# Mutating a minibinder against glucosamine 6-phosphate N-acetyltransferase

The binder covers an exposed strand edge and a neighbouring helix on glucosamine 6-phosphate N-acetyltransferase from Strongyloidea, a surface where hydrophobic patches lie among lysines and arginines. All structures and outcomes here are computed, and none has been measured in a laboratory.

Target sequence: MFNPELLTPEVVGQVQNGFLVRPLKISDYDNGFLDVLAQLTTVGEISREAFEERFRSMSMTRPLAYYVVVVEDLSNGRVVGAATLVIEWKFIHQAGCRGRVEDVVVDKEMRGRKMGALLNRILVALAKQILRS

Starting binder, 73 residues: GKKMYFDISVSFKPIDEDEDEDESITISFSFTTDEDDDDEEFDEELDKFLEYVFDKFDDKYKITLDFTISLEN

Computed backbone of the complex, before any changes:
Amino acid sequence: MFNPELLTPEVVGQVQNGFLVRPLKISDYDNGFLDVLAQLTTVGEISREAFEERFRSMSMTRPLAYYVVVVEDLSNGRVVGAATLVIEWKFIHQAGCRGRVEDVVVDKEMRGRKMGALLNRILVALAKQILRS
Amino acid sequence: GKKMYFDISVSFKPIDEDEDEDESITISFSFTTDEDDDDEEFDEELDKFLEYVFDKFDDKYKITLDFTISLEN
């Protein structure tokens, strides 16, 4: 969804072995992204075409306003966590921004591993890095 | 150089309740840095707080993080 180089080691910090934090990929339609997201709220039936359209729409904002991050389980390639950073670019606060971390979900079987806190911390650090650049 | 202004709010809304029926609980936290070193201490305290919050509450609450960030030239 966004340039993965923005997820520097400083932004990501320590991640439990066997897991990878990365931007959402368009192929994650097939890797359980929507199944994990459905554990948080109603997702409904989303076709591949609708998913790809939304993915492209979010990834083509200028300046980029949507950063969807996932946790991949490297043992099976499936998405086991997700979170969204939404940036509202502002004139107030010396042309600052308002950020919201929302749609934070961790697969039910992965709870207790601090992935939700990890995702929130990563997205705050990402917002700080984006504003500094 | 660079100075960062940072306000953060954490909102808790029960997962199984109507959106408008139960009150959400909001905890607000403000941080401003005039020095480069304050970011590391803030990041550590935020990380500890978020670990506690998600360890205790993520089964029962939708947790929303809302923040304002600006960088003074």
């Amino acid at each position: 969804m966004f340039n993965p180089e923005l997820l520097t080691p400083e932004v990501v910090g320590q991640v439990q072995n066997g897991f990878l934090v990365r931007p959402l990929k368009i192929s994650d339609y097939d890797n359980g992204f929507l199944d994990v997201l459905a554990q948080l709220t109603t997702v409904g039936e989303i076709s591949r075409e609708a998913f790809e359209e939304r993915f492209r729409s979010m990834s083509m904002t200028r300046p980029l306003a949507y950063y969807v991050v996932v946790v991949e389980d490297l043992s099976n390639g499936r998405v086991v966590g997700a979170a969204t950073l939404v940036i509202e670019w502002k004139f107030i606060h010396q042309a600052g921004c308002r950020g919201r971390v929302e749609d934070v979900v961790v697969d039910k079987e992965m709870r207790g591993r601090k992935m939700g806190a990890l995702l929130n911390r990563i997205l705050v650090a990402l917002a700080k890095q984006i504003l500094r650049s | 150089g660079k100075k960062m202004y940072f306000d953060i709010s954490v909102s808790f809304k029960p997962i199984d309740e109507d959106e408008d029926e139960d009150e959400s609980i909001t905890i607000s936290f403000s941080f401003t840095t005039d020095e480069d070193d304050d970011d590391e201490e803030f990041d550590e305290e935020l990380d500890k707080f978020l670990e506690y919050v998600f360890d205790k509450f993520d089964d029962k609450y939708k947790i929303t993080l809302d923040f304002t960030i600006s960088l003074e030239n």

The binder's third strand pairs with the target backbone at Cys97, Gly99 and Val101, while its helix lies along the target helix bearing Asn120 and Val124. Each variant is built from and compared with the reference, the best design so far. Mutated residues belong to the binder, and their contact partners to the target.

## 1. D43Y and I69M

Helix residue Asp43 forms a salt bridge with Lys128, and strand residue Ile69 packs against Lys128 and Leu131. The variant gives a predicted gain and becomes the reference. Tyr43 lies against Glu10, Arg121 and Ala125, while Met69 also reaches Ala127. Broader packing may outweigh the lost bridge, though neither mutation is tested alone.

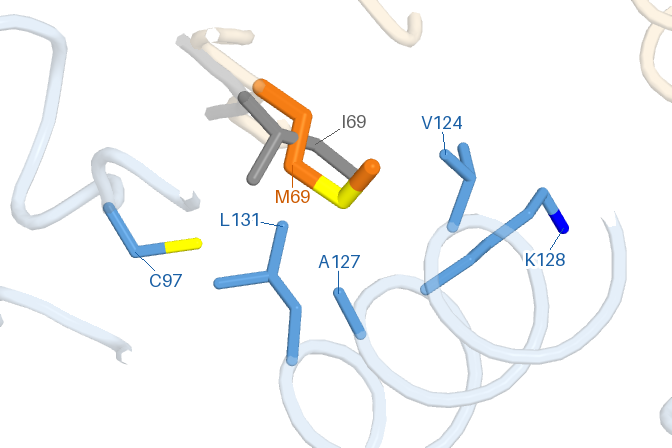
I69M (old side chain gray, new orange) is shown with target Cys97, Ala127, Lys128 and Leu131 (blue). In every panel, a dashed line is a polar contact in that particular model; the text follows the consensus of the predictions, so the two can differ.

## 2. F54Y and D58M

In the helix, Phe54 touches Ala117 and Asn120, and Asp58 has no stable partner. Together the mutations are expected to enhance affinity, and both are kept. Tyr54 hydrogen-bonds to Asn120, while Met58 covers Val104, Val105, Val106 and Gly116. This nonpolar patch plausibly suits methionine better than a carboxylate.

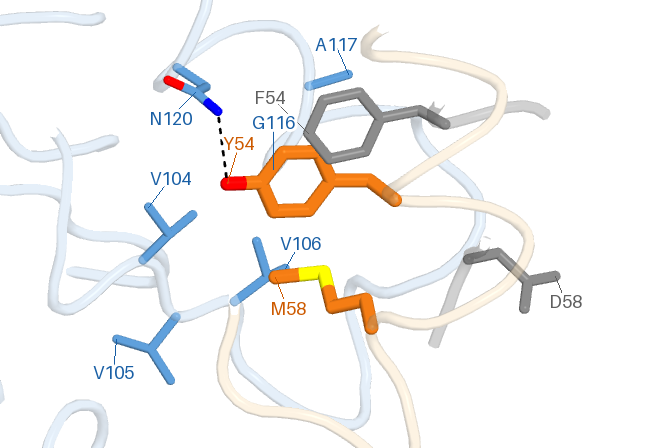
F54Y and D58M appear with target Val104, Val105, Val106 and Asn120.

## 3. L46M and E51K

Helix residues Leu46 and Glu51 respectively pack against Arg121 and Val124 and pair with the charge of Lys114. A large predicted loss leaves the reference unchanged. Met46 makes no lasting contact, and Lys51 puts a positive charge beside Lys114. Either could be responsible.

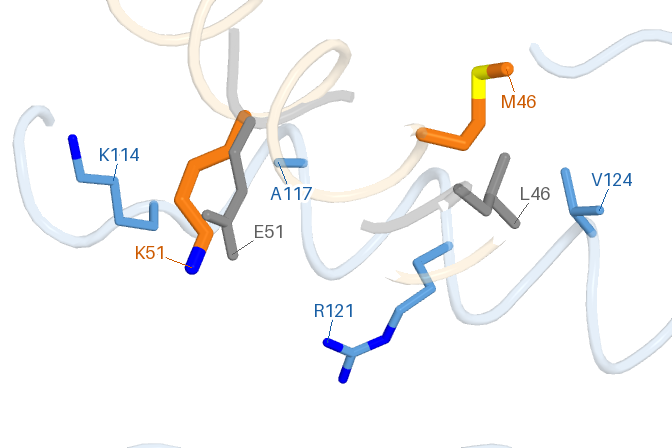
L46M and E51K are drawn with target Lys114, Ala117, Arg121 and Val124.

## 4. L65M

Strand residue Leu65 touches Asn120 and makes a backbone hydrogen bond with Val101. The variant is expected to be a stronger binder and becomes the reference. Met65 preserves that bond and reaches Val124, perhaps because its unbranched chain fits more easily.

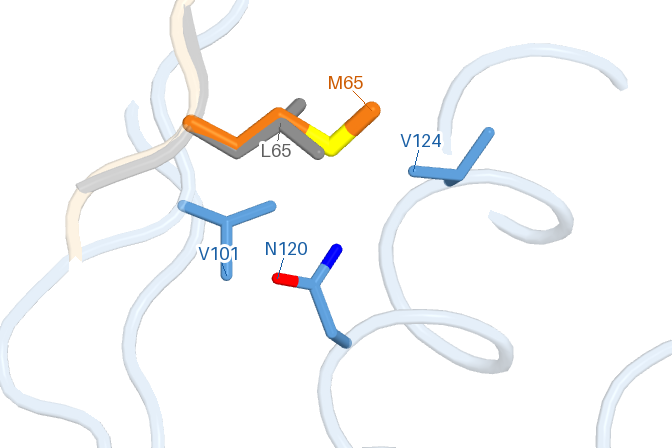
L65M is shown with target Val101, Asn120 and Val124.

## 5. M65Q and T68D

On the pairing strand, Met65 contacts Val124 and Thr68 contacts Arg98. The combination is expected to reduce affinity and is dropped. Gln65 hydrogen-bonds to Asn120, and Asp68 forms a salt bridge with Arg98. Evidently, added polar bonds do not guarantee a predicted gain.

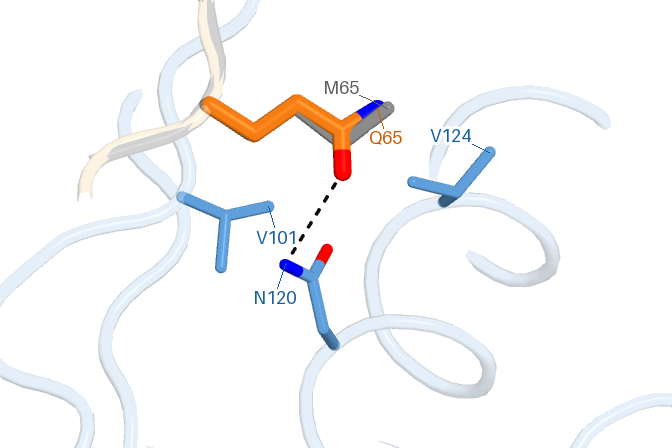
M65Q appears with target Val101, Asn120 and Val124.

## 6. D39S

Loop residue Asp39 has no consistent target contact in the reference. Predicted affinity is essentially unchanged, so the reference stands. Ser39 also finds no partner, which may explain the indifference.

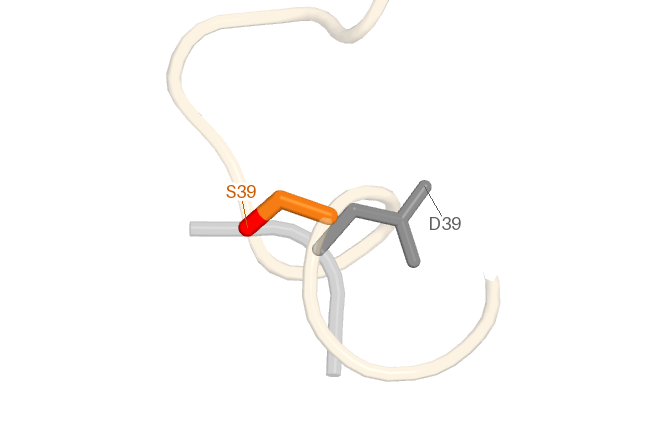
D39S is shown with no target residue near enough to draw.

## 7. D38N, M65Q and T68D

Loop residue Asp38 lacks a steady partner, while Met65 and Thr68 touch Val124 and Arg98. The result is a predicted loss, and the variant is discarded. Asn38 makes no stable contact, and the polar bonds of variant 5 recur. Neutralizing this loop charge does not rescue the pair.

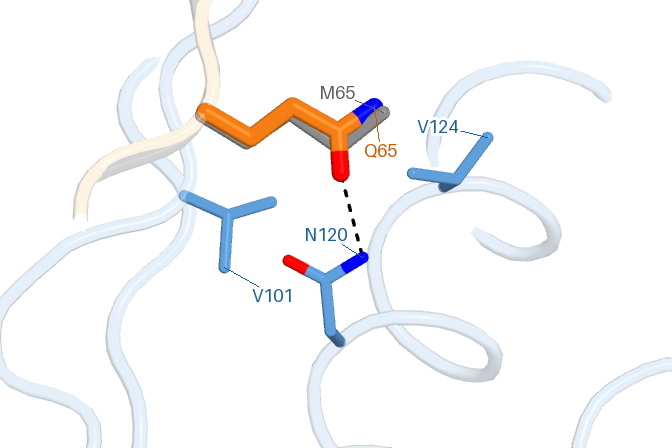
M65Q is drawn beside target Val101, Asn120 and Val124.

## 8. E51L, F67M and N73I

Glu51 pairs with Lys114, strand residue Phe67 packs against Leu85, Gly99 and Ala127, and terminal Asn73 makes a backbone hydrogen bond to Gln94. This variant is expected to be a weaker binder and is set aside. Leu51 cannot form the salt bridge, Met67 touches Val124 but loses Leu85 and Ala127, and Ile73 only grazes Gln94. Any of these changes may contribute.

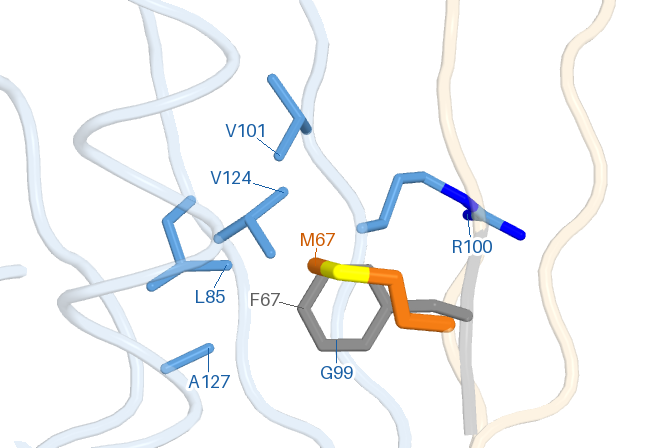
F67M is shown with target Leu85, Gly99, Val124 and Ala127.

## 9. F6I, K62I and T68D

These strand residues touch Val124 (Phe6), Leu40 (Lys62) and Arg98 (Thr68). A predicted gain carries all three mutations forward. Ile6 loses its contact, Ile62 stays against Leu40, and Asp68 forms a salt bridge with Arg98. The charge pair and a nonpolar neighbour for Leu40 may both help.

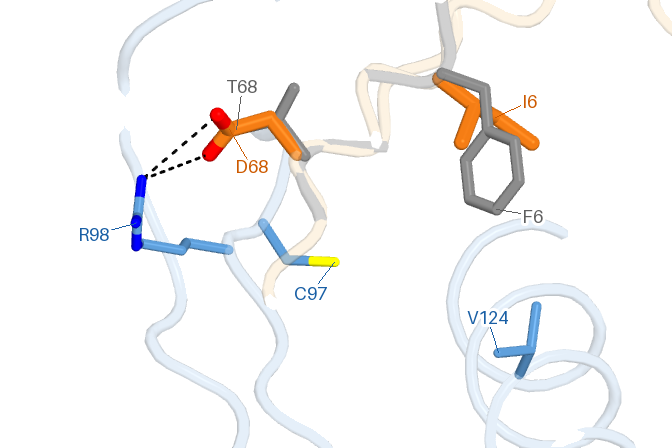
T68D and F6I appear with target Cys97, Arg98 and Val124.

## 10. M65Q and E72T

Met65 now rests against Asn120, while Glu72, at the strand's end, hydrogen-bonds to His93 and touches Gln94. The pair is expected to reduce affinity sharply and is not kept. Gln65 again bonds to Asn120, but the shorter Thr72 loses His93, a possible source of the penalty.

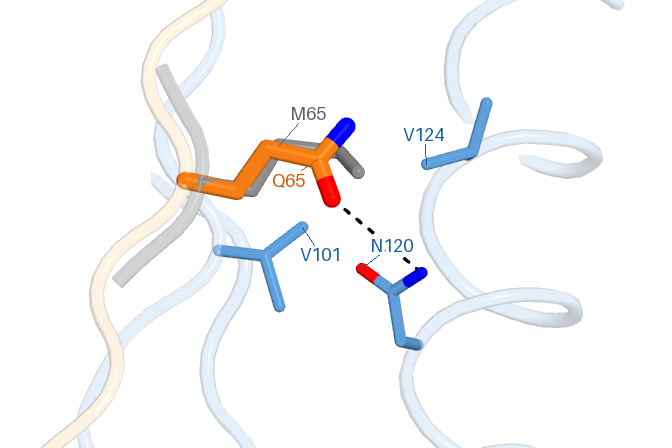
M65Q is shown among target Val101, Asn120 and Val124.

## 11. Y54F and M58D

Tyr54 hydrogen-bonds to Asn120, and Met58 covers the valine patch. With a large predicted loss, the variant does not replace the reference. Phe54 loses the hydrogen bond and Val104, and Asp58 leaves the patch. This mirrors variant 2, supporting the pair without separating its members.

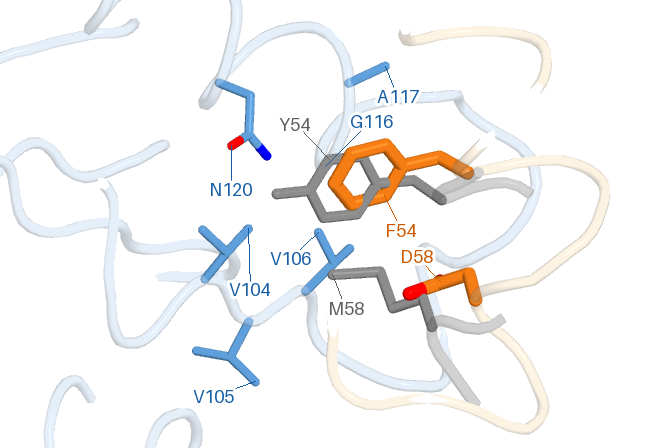
Y54F and M58D are drawn with target Val104, Val105, Val106 and Asn120.

## 12. M65V and D68Y

Met65 packs against Asn120, and Asp68 pairs with Arg98. A weaker binder is expected, so both residues stay. Val65 retains the contacts of methionine, whereas Tyr68 touches Arg98 without a salt bridge. Lost charge pairing is a plausible cause.

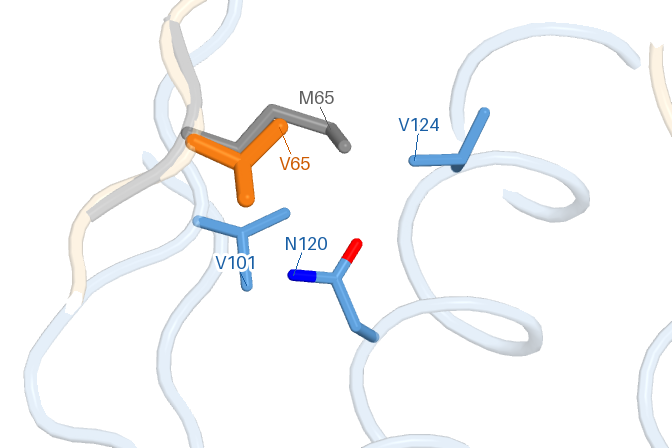
M65V appears with target Val101, Asn120 and Val124.

## 13. I15K, I27K and D39S

Loop residue Ile15 brushes Leu40, while strand residue Ile27 and loop residue Asp39 have no steady partners. The trio is expected to enhance affinity and is adopted. Lys15 sits near the like-charged Arg111, Lys27 contacts nothing consistently, and Ser39 skims Lys128 and Arg132. These contacts hardly explain the result, although binder Phe31 and Phe42 now pack against Lys128.

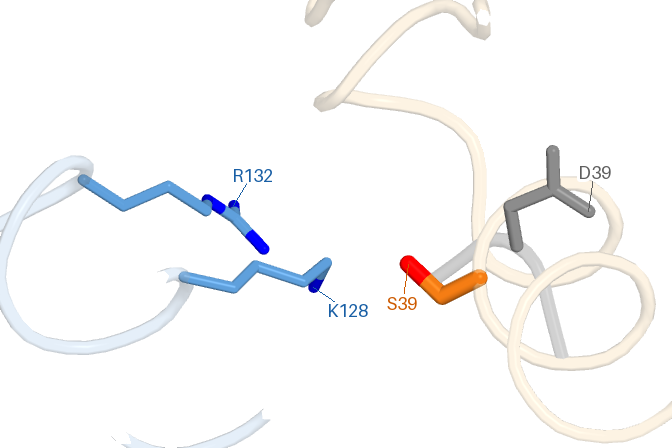
D39S is shown with target Lys128 and Arg132, with the old binder superimposed on the new pose.

## 14. D22P and M65Q

Loop residue Asp22 has no regular target contact, and Met65 touches Val101, Asn120 and Val124. The outcome is a predicted gain, making this the reference. Gln65 hydrogen-bonds to Asn120, while Pro22 stays off the interface and might stiffen its loop. Because M65Q also accompanied three predicted losses, the benefit may come from proline or the altered background.

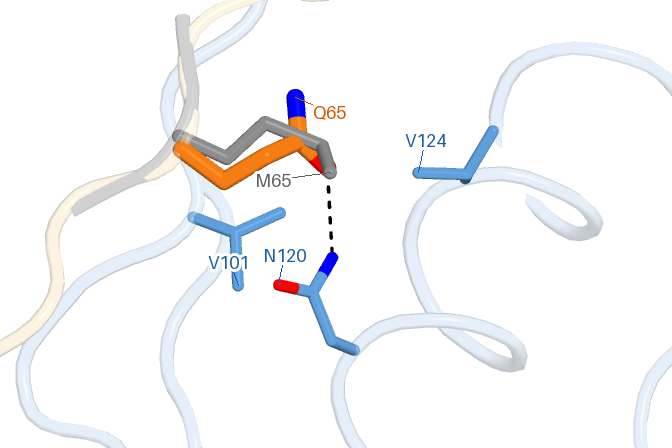
M65Q is drawn with target Val101, Asn120 and Val124.

## 15. Y54F, F57Y and E72T

Tyr54 bonds to Asn120, helix residue Phe57 has no stable partner, and Glu72 touches Gln94. This variant is expected to be a much weaker binder and is dropped. Phe54 again loses Val104 and the hydrogen bond, Tyr57 adds no contact, and Thr72 retains Gln94. The missing hydroxyl at 54 is a suspect, but E72T also appeared in variant 10.

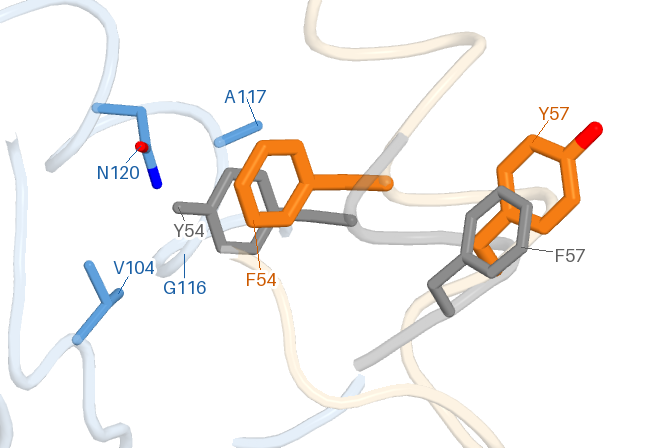
Y54F and F57Y appear with target Val104, Gly116, Ala117 and Asn120.

## 16. Y54W, F67Q and E72D

Tyr54 bonds to Asn120, Phe67 packs among Leu85, Gly99, Val124 and Ala127, and Glu72 touches Gln94. The predicted loss is large, and the reference holds. The variant cannot be placed reliably on the target, so its contacts are unknown. Crowding at 54 or a polar amide in the hydrophobic site at 67 could be responsible.

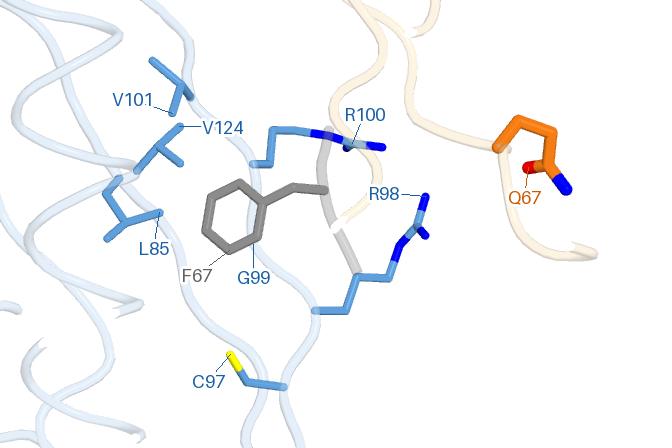
F67Q is shown with target Leu85, Gly99 and Val124, with the variant overlaid on the earlier design's pose.

## 17. F42H

Helix residue Phe42 packs against Lys128. Histidine is expected to reduce affinity greatly and is not adopted. His42 makes no steady contact, binder Phe31 loses Lys128, and binder Tyr43 loses Glu10. The phenyl ring probably organizes a cluster around the lysine's hydrocarbon chain.

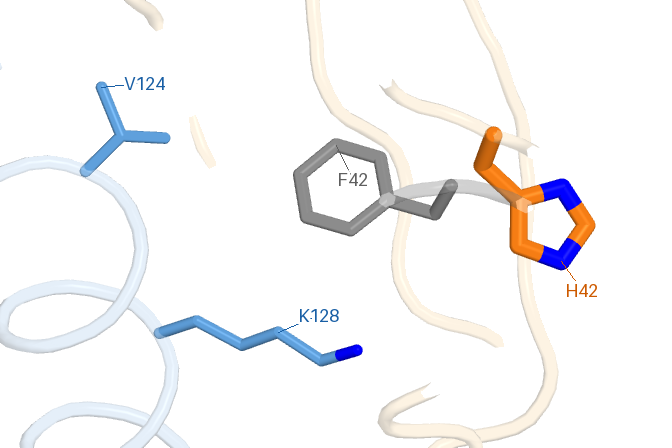
F42H is drawn with target Val124 and Lys128.

## 18. E35A

Loop residue Glu35 makes a backbone hydrogen bond with Arg132. Alanine brings a large predicted loss and is not kept. The bond disappears, suggesting that glutamate helps position the loop or attracts this basic surface.

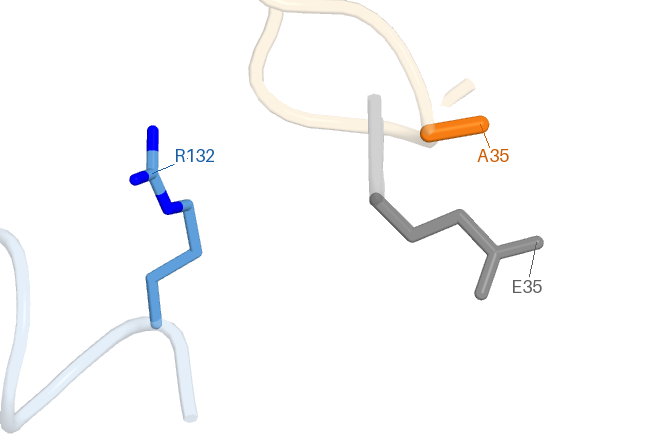
E35A appears with target Arg132.

## What the predictions favor

Variant 14 is the best design overall, with a confidently modelled interface and a large predicted gain over the start.

Final binder: GKKMYIDISVSFKPKDEDEDEPESITKSFSFTTDEDDDSEEFYEELDKFLEYVYDKFMDKYIITQDFDMSLEN

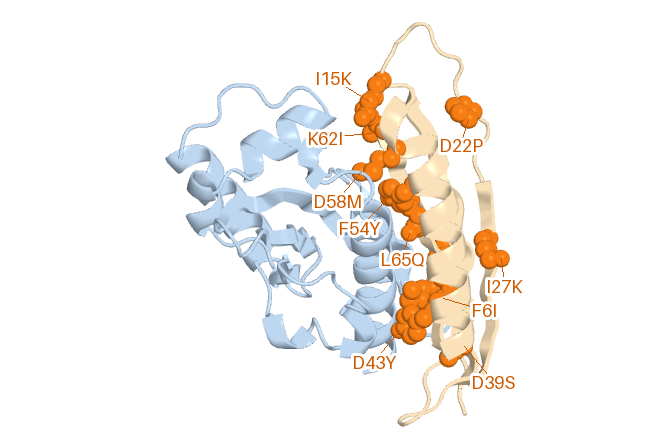
The final complex shows the target in pale blue, the binder in pale orange and side chains that differ from the start as orange spheres.

The predictions favor a binder strand paired with target Cys97, Gly99 and Val101, carrying phenylalanine at 67 and methionine at 69 for the hydrophobic surface around Ala127. On the binder helix, they favor Tyr54 with Met58 for target Asn120 and the valine patch, Leu46 against target Val124, and aromatic rings at 42 and 43 beside target Lys128 and Arg121.

Acidic binder residues suit the basic rim: Glu35 near target Arg132, Glu51 at Lys114, and Asp66 and Asp68 at Arg98. Binder position 65 accepts methionine or glutamine, depending on context.

The clearest changes to avoid are F42H and E35A, each tested alone. Combined mutations also argue against removing the hydroxyl at 54, replacing Phe67, shortening Glu72, or giving up the negative charges at 51 and 68.